The target was the DUF5678 domain-containing protein from Candidatus Desantisbacteria, in a sequence that may represent only one domain of it. The binder was a nanobody of 125 residues, and both chains are numbered sequentially as shown.

Target sequence: MTKPRKKSKRISNAEWIRRHLGELVDKHVGKYAIVANGEVFIGQDPVVLEEEAIRKHPGAKLTGLPIPRREDFQCAL

Starting design: QVQLVESGGGSVQAGGSLRLSCAASGSSFSPFLAGWFRQAPGKEREGVAALFVDDGMTYYANSVKGRFTVSLDNAKNTVYLQMNSLKPEDTALYYCAALLLVESSRGFPFFYFYWGQGTQVTVSA

Backbone model:
Amino acid sequence: MTKPRKKSKRISNAEWIRRHLGELVDKHVGKYAIVANGEVFIGQDPVVLEEEAIRKHPGAKLTGLPIPRREDFQCAL
Amino acid sequence: QVQLVESGGGSVQAGGSLRLSCAASGSSFSPFLAGWFRQAPGKEREGVAALFVDDGMTYYANSVKGRFTVSLDNAKNTVYLQMNSLKPEDTALYYCAALLLVESSRGFPFFYFYWGQGTQVTVSA
Repeated sequence: MTKPRKKSKRISNAEWIRRHLGELVDKHVGKYAIVANGEVFIGQDPVVLEEEAIRKHPGAKLTGLPIPRREDFQCAL
Repeated sequence: QVQLVESGGGSVQAGGSLRLSCAASGSSFSPFLAGWFRQAPGKEREGVAALFVDDGMTYYANSVKGRFTVSLDNAKNTVYLQMNSLKPEDTALYYCAALLLVESSRGFPFFYFYWGQGTQVTVSA
């Protein structure tokens, strides 16, 4: 059997953040983001976000980001 | 912890060139996103150039496009800003900034944003 049943490749949490950094900066400046299994959890308190991410994605790797202001990345965004 | 250190600033006549360097002290430097910012007296800090390390995508402010080049030397773990055709209006304190993926006290990595202390570039007419 050479036919894989799962065709999508889940991108790394870091690559997810790269692809969505502009949106995060535009909409969520000053908040935190935590990414797990392609899902982002956004809010003011990273402890709460971690608990939420672990609950929904047990055992998943987590990656966090304090969302920067656009002026910190003006030319890259 | 991680500290970014810029070098290569100085004084130059208009039309001249300078190359700024940025490296981390105390640990290996493996940025996800690195960039250069500048601030002239009485002005707000502005982004100049940026590099996404994974795919090499670069971004430039319109005022420097075609004159400045941002790059990374993986062997030296150093980010550069090559500045050509310098103008008096390029005079500013230039800062390196980087988004690094660092293990946090929470037991998983966080991206943290780090700044250098700046290096002065002065371009005389």

Every structure and every binding effect described here was computed, and none was measured.

In its modelled pose, the starting nanobody met the target mainly through CDR3, with support from the other two loops. Phe108 of the binder lay against target residues Ile34, Glu50, Leu62 and Thr63, while Phe111 sat among Ala14, Ile17, Thr63 and Leu65. The backbones of binder Pro109 and Phe111 both hydrogen-bonded with that of target Gly64, and Arg106 formed a salt bridge with Glu50. In CDR1, Phe32 covered Ala14 and Arg18, and Leu33 met Phe73. In CDR2, Phe52 touched Arg18 and Leu21, Asp55 paired with Arg18, and Asp54 lay close to Glu15, a residue of the same charge. Substitutions were then tried in turn, each on the running best, which at first was this design.

The first variant combined Phe32Ala in CDR1 with Pro109Glu in CDR3. Phe32 had covered target Ala14 and Arg18, whereas Pro109 had contributed only its backbone bond with Gly64. The pair is predicted to bind more tightly, and it became the running best. Ala32 kept only a light contact with Arg18 and Leu21. Glu109 lay against Lys61 and Thr63, formed a salt bridge with Lys61 and a hydrogen bond to Thr63, and made backbone bonds with Leu62 and Gly64. The pose shifted, costing the Asp55 salt bridge with Arg18. An acidic side chain beside a lysine is a plausible source of the gain, but the two substitutions were not separated.

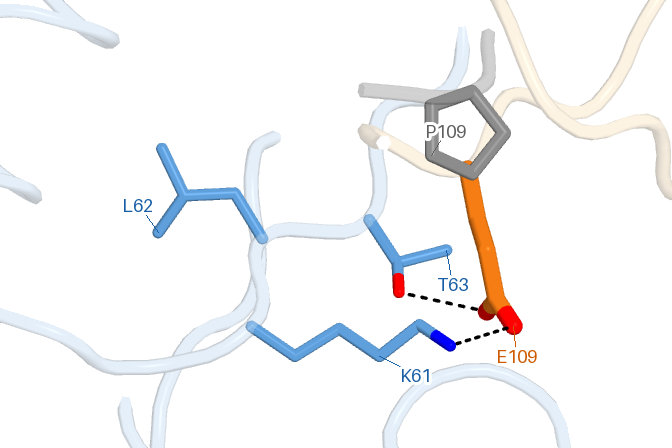
Close-up of Pro109Glu, with the old side chain in gray, the new one in orange and target residues Lys61, Leu62 and Thr63 in blue. Here and below, any dashes link polar atoms that lie close in one sampled model; the text goes by what most predictions agree on, which may be fewer bonds.

Next came Ala32Leu + Asp54Gly, in CDR1 and CDR2. Ala32 touched target Arg18 and Leu21 only lightly; Asp54 lay against Arg18 and Arg19 but close to the like-charged Glu15. No real change in binding is predicted, and the running best stood. Leu32 reached Ile17, Arg18 and Leu21, while Gly54 kept a slight contact with Arg18. The pose moved again: binder Phe110 gained target Tyr32, Leu65 and Pro66, but Ser30 lost its backbone bond to Arg18 and Leu33 its contact with Leu21. The added nonpolar contact was probably offset by these losses.

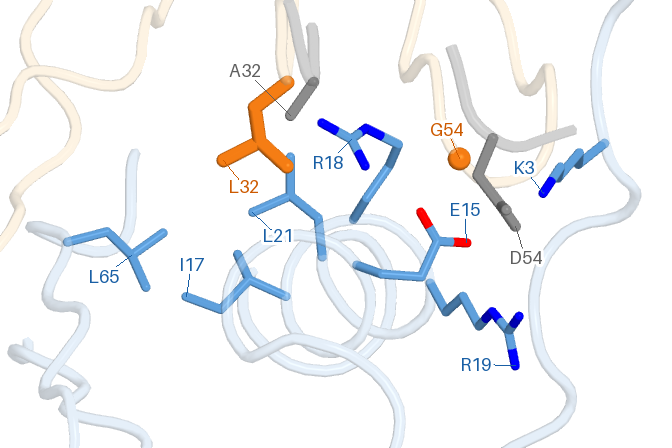
Close-up of Ala32Leu + Asp54Gly, with target residues including Glu15, Ile17, Arg18, Arg19 and Leu21.

The following variant carried Tyr59Phe in CDR2 and Phe111Leu in CDR3. Tyr59 rested on target Leu77. Phe111 contacted Ala14, Ile17 and Leu65, and its backbone bonded with that of Gly64. This variant is predicted to bind much more weakly, and it was not carried forward. The model did not settle on a dependable placement, so no new contacts can be read. Leucine is smaller than phenylalanine and lacks its ring, which may have left the nonpolar patch less well filled, though the share of each substitution is unknown.

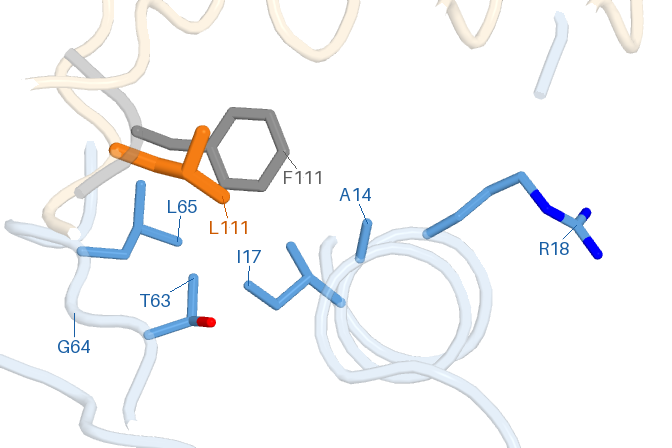
Close-up of Phe111Leu, with target residues Ala14, Ile17, Arg18, Thr63, Gly64 and Leu65.

Tyr59Lys + Glu109Ile again changed CDR2 and CDR3 together. Tyr59 still lay on target Leu77, and Glu109 held its salt bridge with Lys61, its contacts with Thr63 and its backbone bonds with Leu62 and Gly64. Much weaker binding is predicted, and the running best was kept. The binder's position on the target could not be modelled reliably. One substitution set a charged lysine where the neighbor was a leucine, and the other set a nonpolar isoleucine beside Lys61; either mismatch could have contributed.

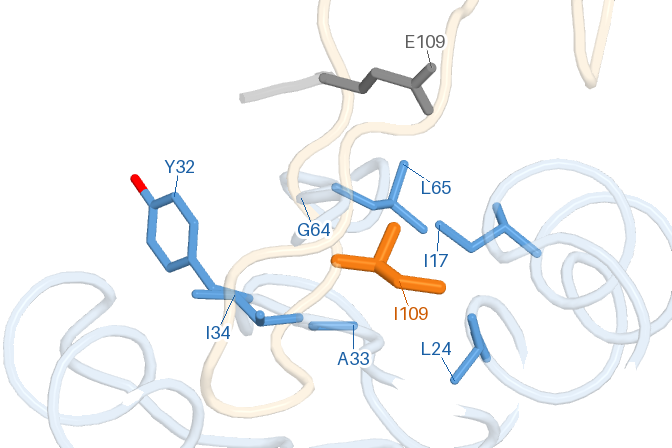
Close-up of Glu109Ile, with the variant laid onto the earlier design's pose and target residues including Ile34, Gly64 and Leu65.

In the next variant, Phe52Gln in CDR2 was joined with Phe111Leu in CDR3. Phe52 lay against target Leu21 and Gly22, and Phe111 occupied its site by Ala14, Ile17 and Leu65. The computed outcome was again much weaker binding, so neither substitution was retained. No trustworthy arrangement emerged to show what replaced the old contacts. Glutamine is polar and suits a leucine neighbor poorly, while the smaller Leu111 may have filled its site less fully; the two effects cannot be told apart here.

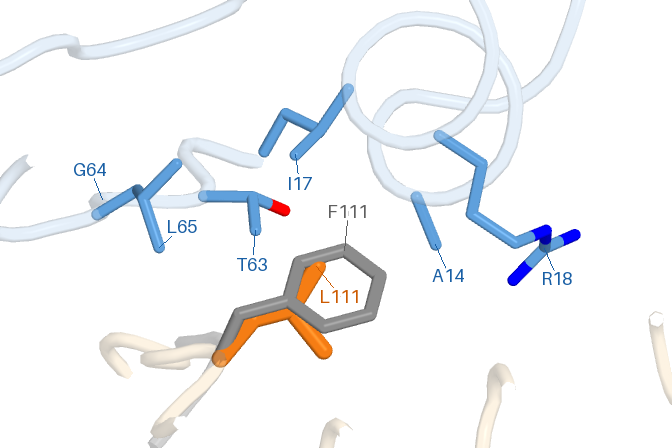
Close-up of Phe111Leu, with target residues Ala14, Ile17, Arg18, Thr63, Gly64 and Leu65.

Leu101Ile + Phe113Tyr altered two CDR3 positions by small steps. Leu101 contacted target Ala14, and Phe113 lay against Phe73. Despite the modest changes, this variant is predicted to bind much more weakly, leaving the running best in place. The modelled complex was too uncertain to yield contacts. The old contacts do not explain so large a loss, nor do they show which substitution mattered more.

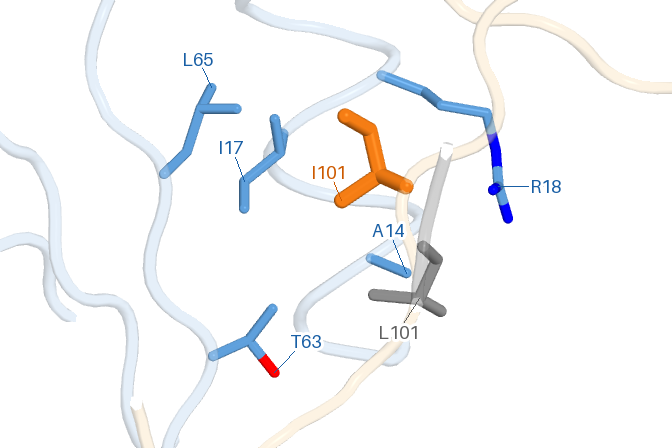
Close-up of Leu101Ile, with target residues Ala14, Ile17, Arg18, Thr63 and Leu65.

Ala32His was tried alone in CDR1, at a position where the alanine made only light contact with target Arg18 and Leu21. It is predicted to bind much more weakly, and Ala32 was kept. As no other residue changed, the loss belongs to this substitution, although the model offered no settled pose to inspect. Histidine is larger than alanine and polar, and it can carry a positive charge, which would be unwelcome near Arg18. That is a possible reason, not one the contacts demonstrate.

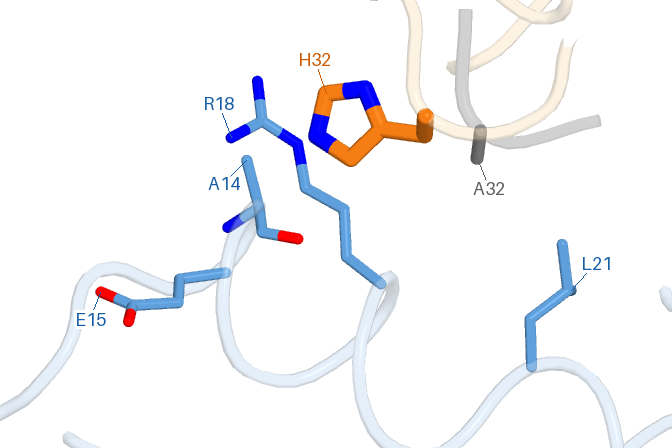
Close-up of Ala32His, with target residues Ala14, Glu15, Arg18 and Leu21.

Pro31Gln + Leu101Ile paired a CDR1 change with one in CDR3. Pro31 had a slight contact with target Arg18, and Leu101 lay on Ala14. Binding is expected to be much weaker, and the running best did not change. Once more the binder could not be placed with confidence. Leu101Ile had now appeared in two poor variants, each time with a different partner, which raises suspicion without isolating its effect. The contacts alone do not account for the result.

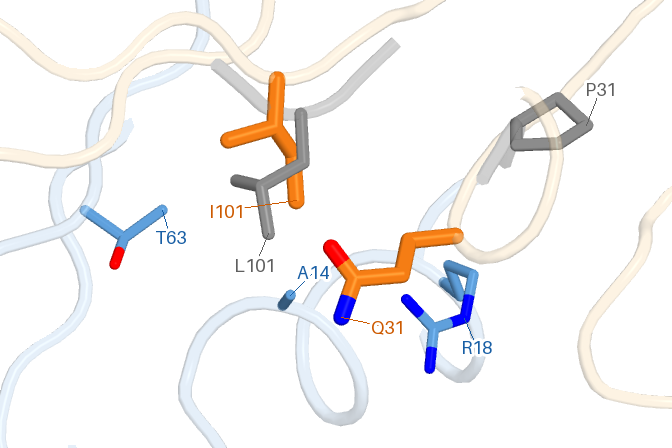
Close-up of Leu101Ile + Pro31Gln, with target residues Ala14, Arg18 and Thr63.

Phe108Ile was a single substitution in CDR3, where the phenylalanine lay against target Glu50 and Leu62. Predicted binding stayed about the same, and the running best was retained. Ile108 met the same two residues, while elsewhere the side-chain hydrogen bond from binder Ser30 to Arg18 disappeared. Both residues are nonpolar, so the site apparently needs greasy character more than an aromatic ring.

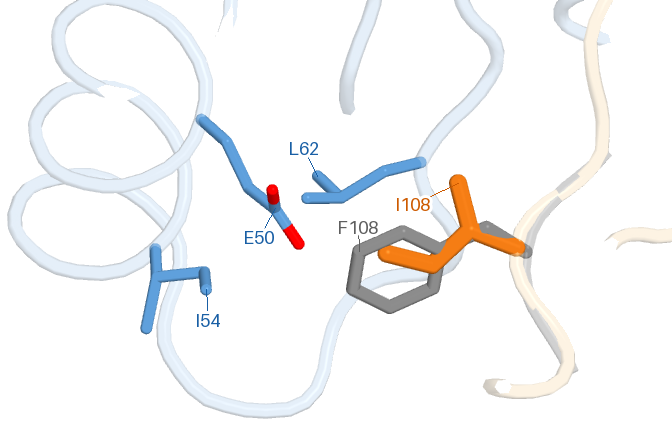
Close-up of Phe108Ile, with target residues Glu50, Ile54 and Leu62.

Leu99Ile + Glu109Lys changed two more CDR3 positions. Leu99 touched target Leu21 and Leu65, and Glu109 made its salt bridge with Lys61 along with its bonds to Leu62, Thr63 and Gly64. The variant is predicted to bind much more weakly, so both original residues stayed. No reliable pose was available. Lys109 would bring a positive charge toward the positive Lys61, a likely source of repulsion, though Leu99Ile may also have played a part.

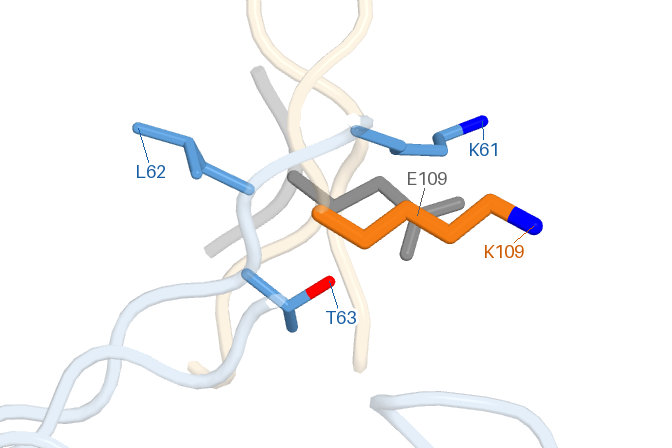
Close-up of Glu109Lys, with the variant laid onto the earlier design's pose and target residues Lys61, Leu62 and Thr63.

Gly107Arg, also in CDR3, replaced a residue that had no steady contact with the target. This variant is predicted to bind more tightly, and it became the running best, now carrying Phe32Ala, Pro109Glu and Gly107Arg. Arg107 lay against target Gly59, its side chain hydrogen-bonded to the backbone of Ala60, and its own backbone bonded with that of Leu62. Nearby, binder Phe108 also reached Ile54. A long polar side chain probably helped by engaging a target loop that glycine, with no side chain, had left alone.

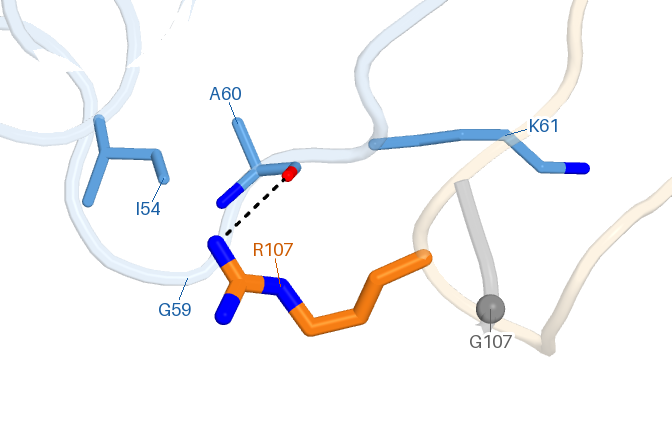
Close-up of Gly107Arg, with the old binder laid onto the new pose and target residues Ile54, Gly59, Ala60 and Lys61.

Arg107Ile + Glu109Trp then altered both of these CDR3 positions. Arg107 held the contacts just described with target Gly59, Ala60 and Leu62, while Glu109 engaged Lys61, Leu62, Thr63 and Gly64. Much weaker binding is predicted, and the running best survived intact. The placement was too doubtful for new contacts to be described. Isoleucine cannot hydrogen-bond through its side chain, and tryptophan is bulky and carries no charge to pair with Lys61; the variant does not show which substitution did more harm.

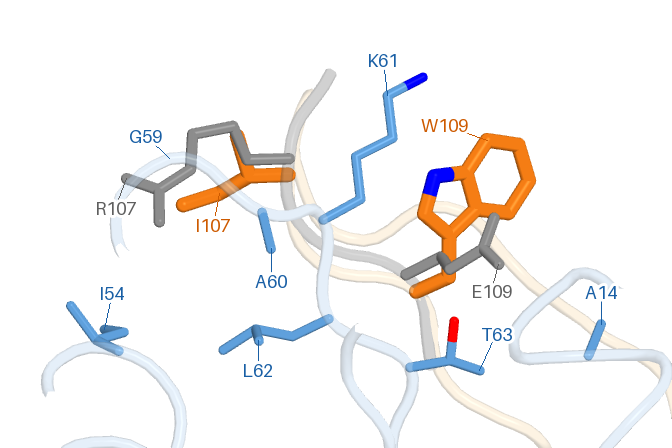
Close-up of Glu109Trp + Arg107Ile, with target residues including Gly59, Ala60, Lys61, Leu62 and Thr63.

Phe113Asp was made alone near the end of CDR3, where the phenylalanine had a light contact with target Phe73. It is predicted to bind much more weakly, and Phe113 was kept. The model gave no firm pose, but the loss can be assigned to this one position. A charged aspartate is a poor companion for an aromatic ring, which probably explains at least part of the effect.

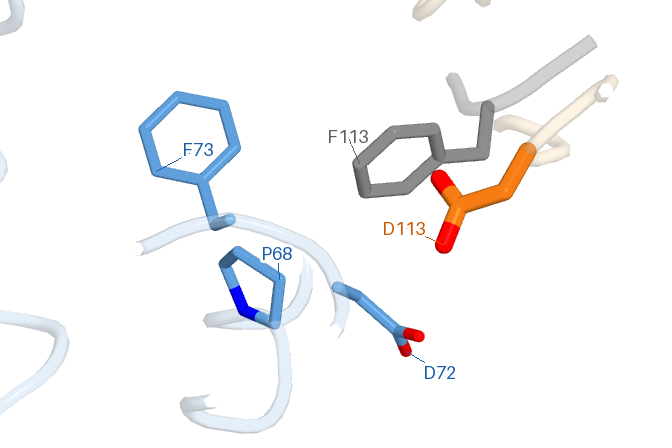
Close-up of Phe113Asp, with target residues Pro68, Asp72 and Phe73.

Ala32Phe + Glu109Pro restored the starting residues at two positions, leaving Arg107 in place. Ala32 touched target Arg18 and Leu21 lightly, and Glu109 held its network around Lys61. The variant is predicted to bind much more weakly, so Ala32 and Glu109 remained in the running best. Here a pose was resolved, though shifted. Phe32 covered Arg18, and Pro109 kept only the backbone bond with Gly64. Binder Asp54 and Asp55 formed salt bridges with Arg18, and Arg107 formed one with Glu50, yet Leu33 and Phe52 both left Leu21. The new charge pairs apparently did not repay the lost contacts.

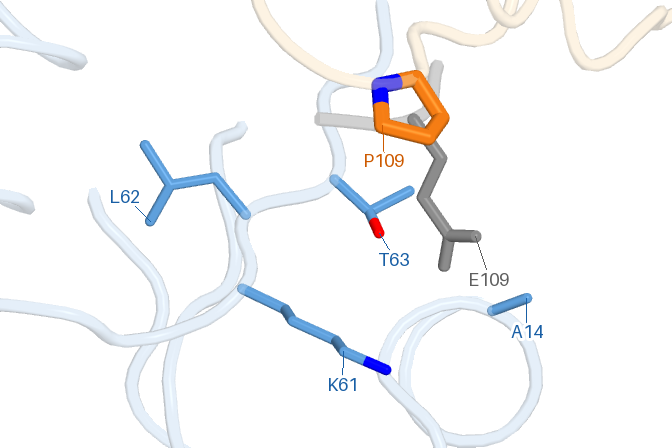
Close-up of Glu109Pro, with target residues Ala14, Lys61, Leu62 and Thr63.

Ser30Trp + Asp54Gly joined changes in CDR1 and CDR2. Ser30 had a backbone hydrogen bond to target Arg18; Asp54 touched Arg18 and Arg19 but lay close to Glu15. Tighter binding is predicted, and both substitutions entered the running best. Trp30 spread over Ala14, Glu15 and Arg18, Gly54 kept a faint contact with Arg18 and Arg19, and Ala32 now rested on Arg18, while Leu99 lost Leu65. The broad aromatic surface of tryptophan and the removal of a like charge near Glu15 may both have helped. Asp54Gly had earlier brought no gain beside Ala32Leu, but Ser30Trp was never tested alone.

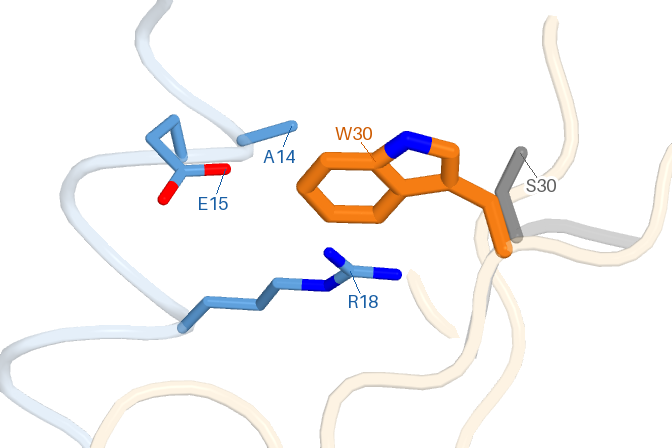
Close-up of Ser30Trp, with target residues Ala14, Glu15 and Arg18.

Glu109Ser tested the CDR3 position by itself, removing the side chain that formed the salt bridge with target Lys61. Predicted binding was about the same, and the running best kept Glu109. Ser109 preserved the backbone bonds with Leu62 and Gly64 and the hydrogen bond to Thr63. Binder Glu103 formed a salt bridge with Lys61 instead, while Ala32 lost its contact with Arg18. The replacement charge pair may have compensated, so an acid at position 109 itself does not look essential.

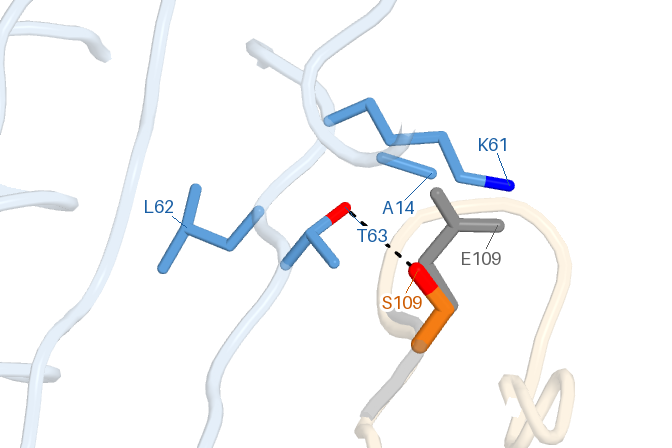
Close-up of Glu109Ser, with target residues Ala14, Lys61, Leu62 and Thr63.

Pro31Leu was a lone CDR1 substitution at a residue whose backbone hydrogen-bonded to target Arg18. It left predicted binding essentially unchanged, and Pro31 stayed in the running best. Leu31 made the same backbone bond, although Ala32 lost Arg18 and Leu101 lost Ala14. Since the main interaction belongs to the backbone, the change of side chain probably mattered little.

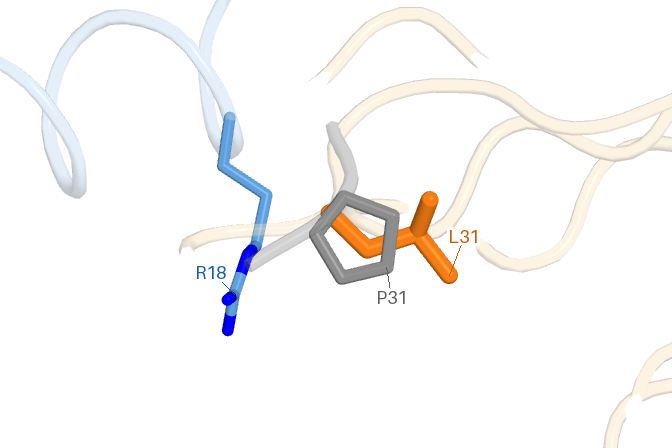
Close-up of Pro31Leu, with target residue Arg18.

Phe110Trp enlarged an aromatic residue in CDR3 that lay against target Gly64. Much weaker binding is predicted, and Phe110 was retained. Trp110 actually gained neighbors, touching Ile34, Glu50, Leu62, Thr63 and Gly64, but the pose shifted. Binder Trp30 left Ala14 while forming a hydrogen bond to Glu15, and Leu33 left Leu21. The larger side chain was perhaps accommodated only by disturbing contacts elsewhere.

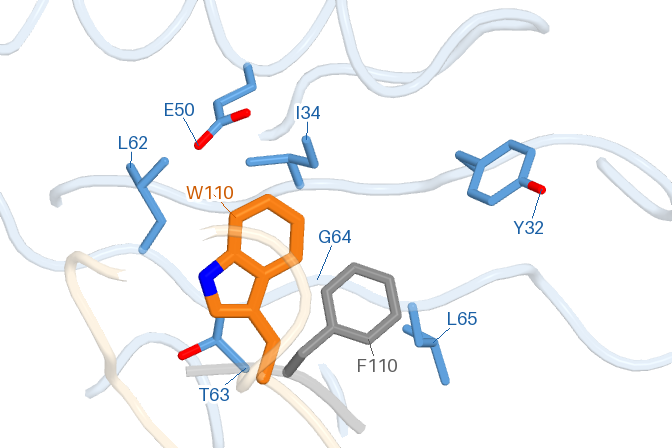
Close-up of Phe110Trp, with target residues including Ile34, Glu50, Leu62, Thr63 and Gly64.

Phe111Leu was now made alone in CDR3, where the phenylalanine lay against target Ala14, Ile17 and Leu65 and its backbone bonded with Gly64. The variant is predicted to bind more weakly, and Phe111 was kept. Leu111 held on to Ile17, Leu65 and the backbone bond, but it lost Ala14, and Ala32 lost Arg18. The smaller, non-aromatic side chain probably covered this nonpolar patch less completely.

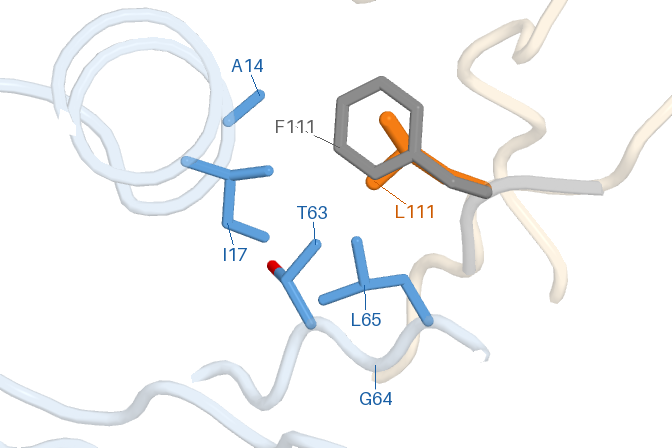
Close-up of Phe111Leu, with target residues Ala14, Ile17, Thr63, Gly64 and Leu65.

The best design overall was therefore the running best formed with Ser30Trp + Asp54Gly. It carries Ser30Trp, Phe32Ala, Asp54Gly, Gly107Arg and Pro109Glu, and it is predicted, with a confident interface, to bind much more tightly than the starting design.

Final design: QVQLVESGGGSVQAGGSLRLSCAASGSSFWPALAGWFRQAPGKEREGVAALFVGDGMTYYANSVKGRFTVSLDNAKNTVYLQMNSLKPEDTALYYCAALLLVESSRRFEFFYFYWGQGTQVTVSA

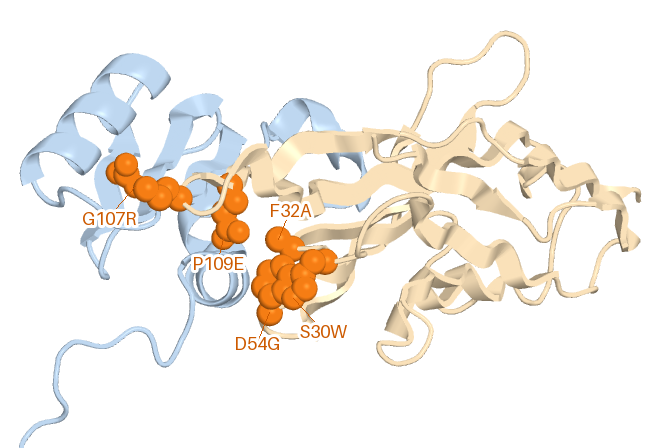
The whole final complex, with the target in pale blue, the binder in pale orange and the side chains that differ from the start as orange spheres.

Taken together, the predictions favor a binder that runs CDR3 along target residues 59 to 65 and sets nonpolar side chains against the neighboring helices. Position 111 carries much of this interface and favors phenylalanine, since leucine alone weakened predicted binding. Position 110 favors phenylalanine over the larger tryptophan, and position 113, facing Phe73, should not carry an acid. Position 108 needs a nonpolar side chain, but phenylalanine and isoleucine served about equally.

Beside the loop at Gly59 and Ala60, arginine at position 107 is favored over glycine. At position 109, near Lys61 and Thr63, glutamate and serine performed alike, so a polar residue that keeps the backbone bonds seems sufficient. Lysine, isoleucine, tryptophan and proline there all appeared in much weaker variants, though always with a second substitution.

Around Arg18, the predictions favor a small residue at position 32 and disfavor histidine; leucine was tolerated in combination. Position 31 accepts proline or leucine. Tryptophan at 30 with glycine at 54 is a favorable pair whose separate contributions remain unknown. Changes at 52, 59, 99 and 101 occurred only in poor combinations, so keeping the original residues there is the cautious choice, not a proven requirement.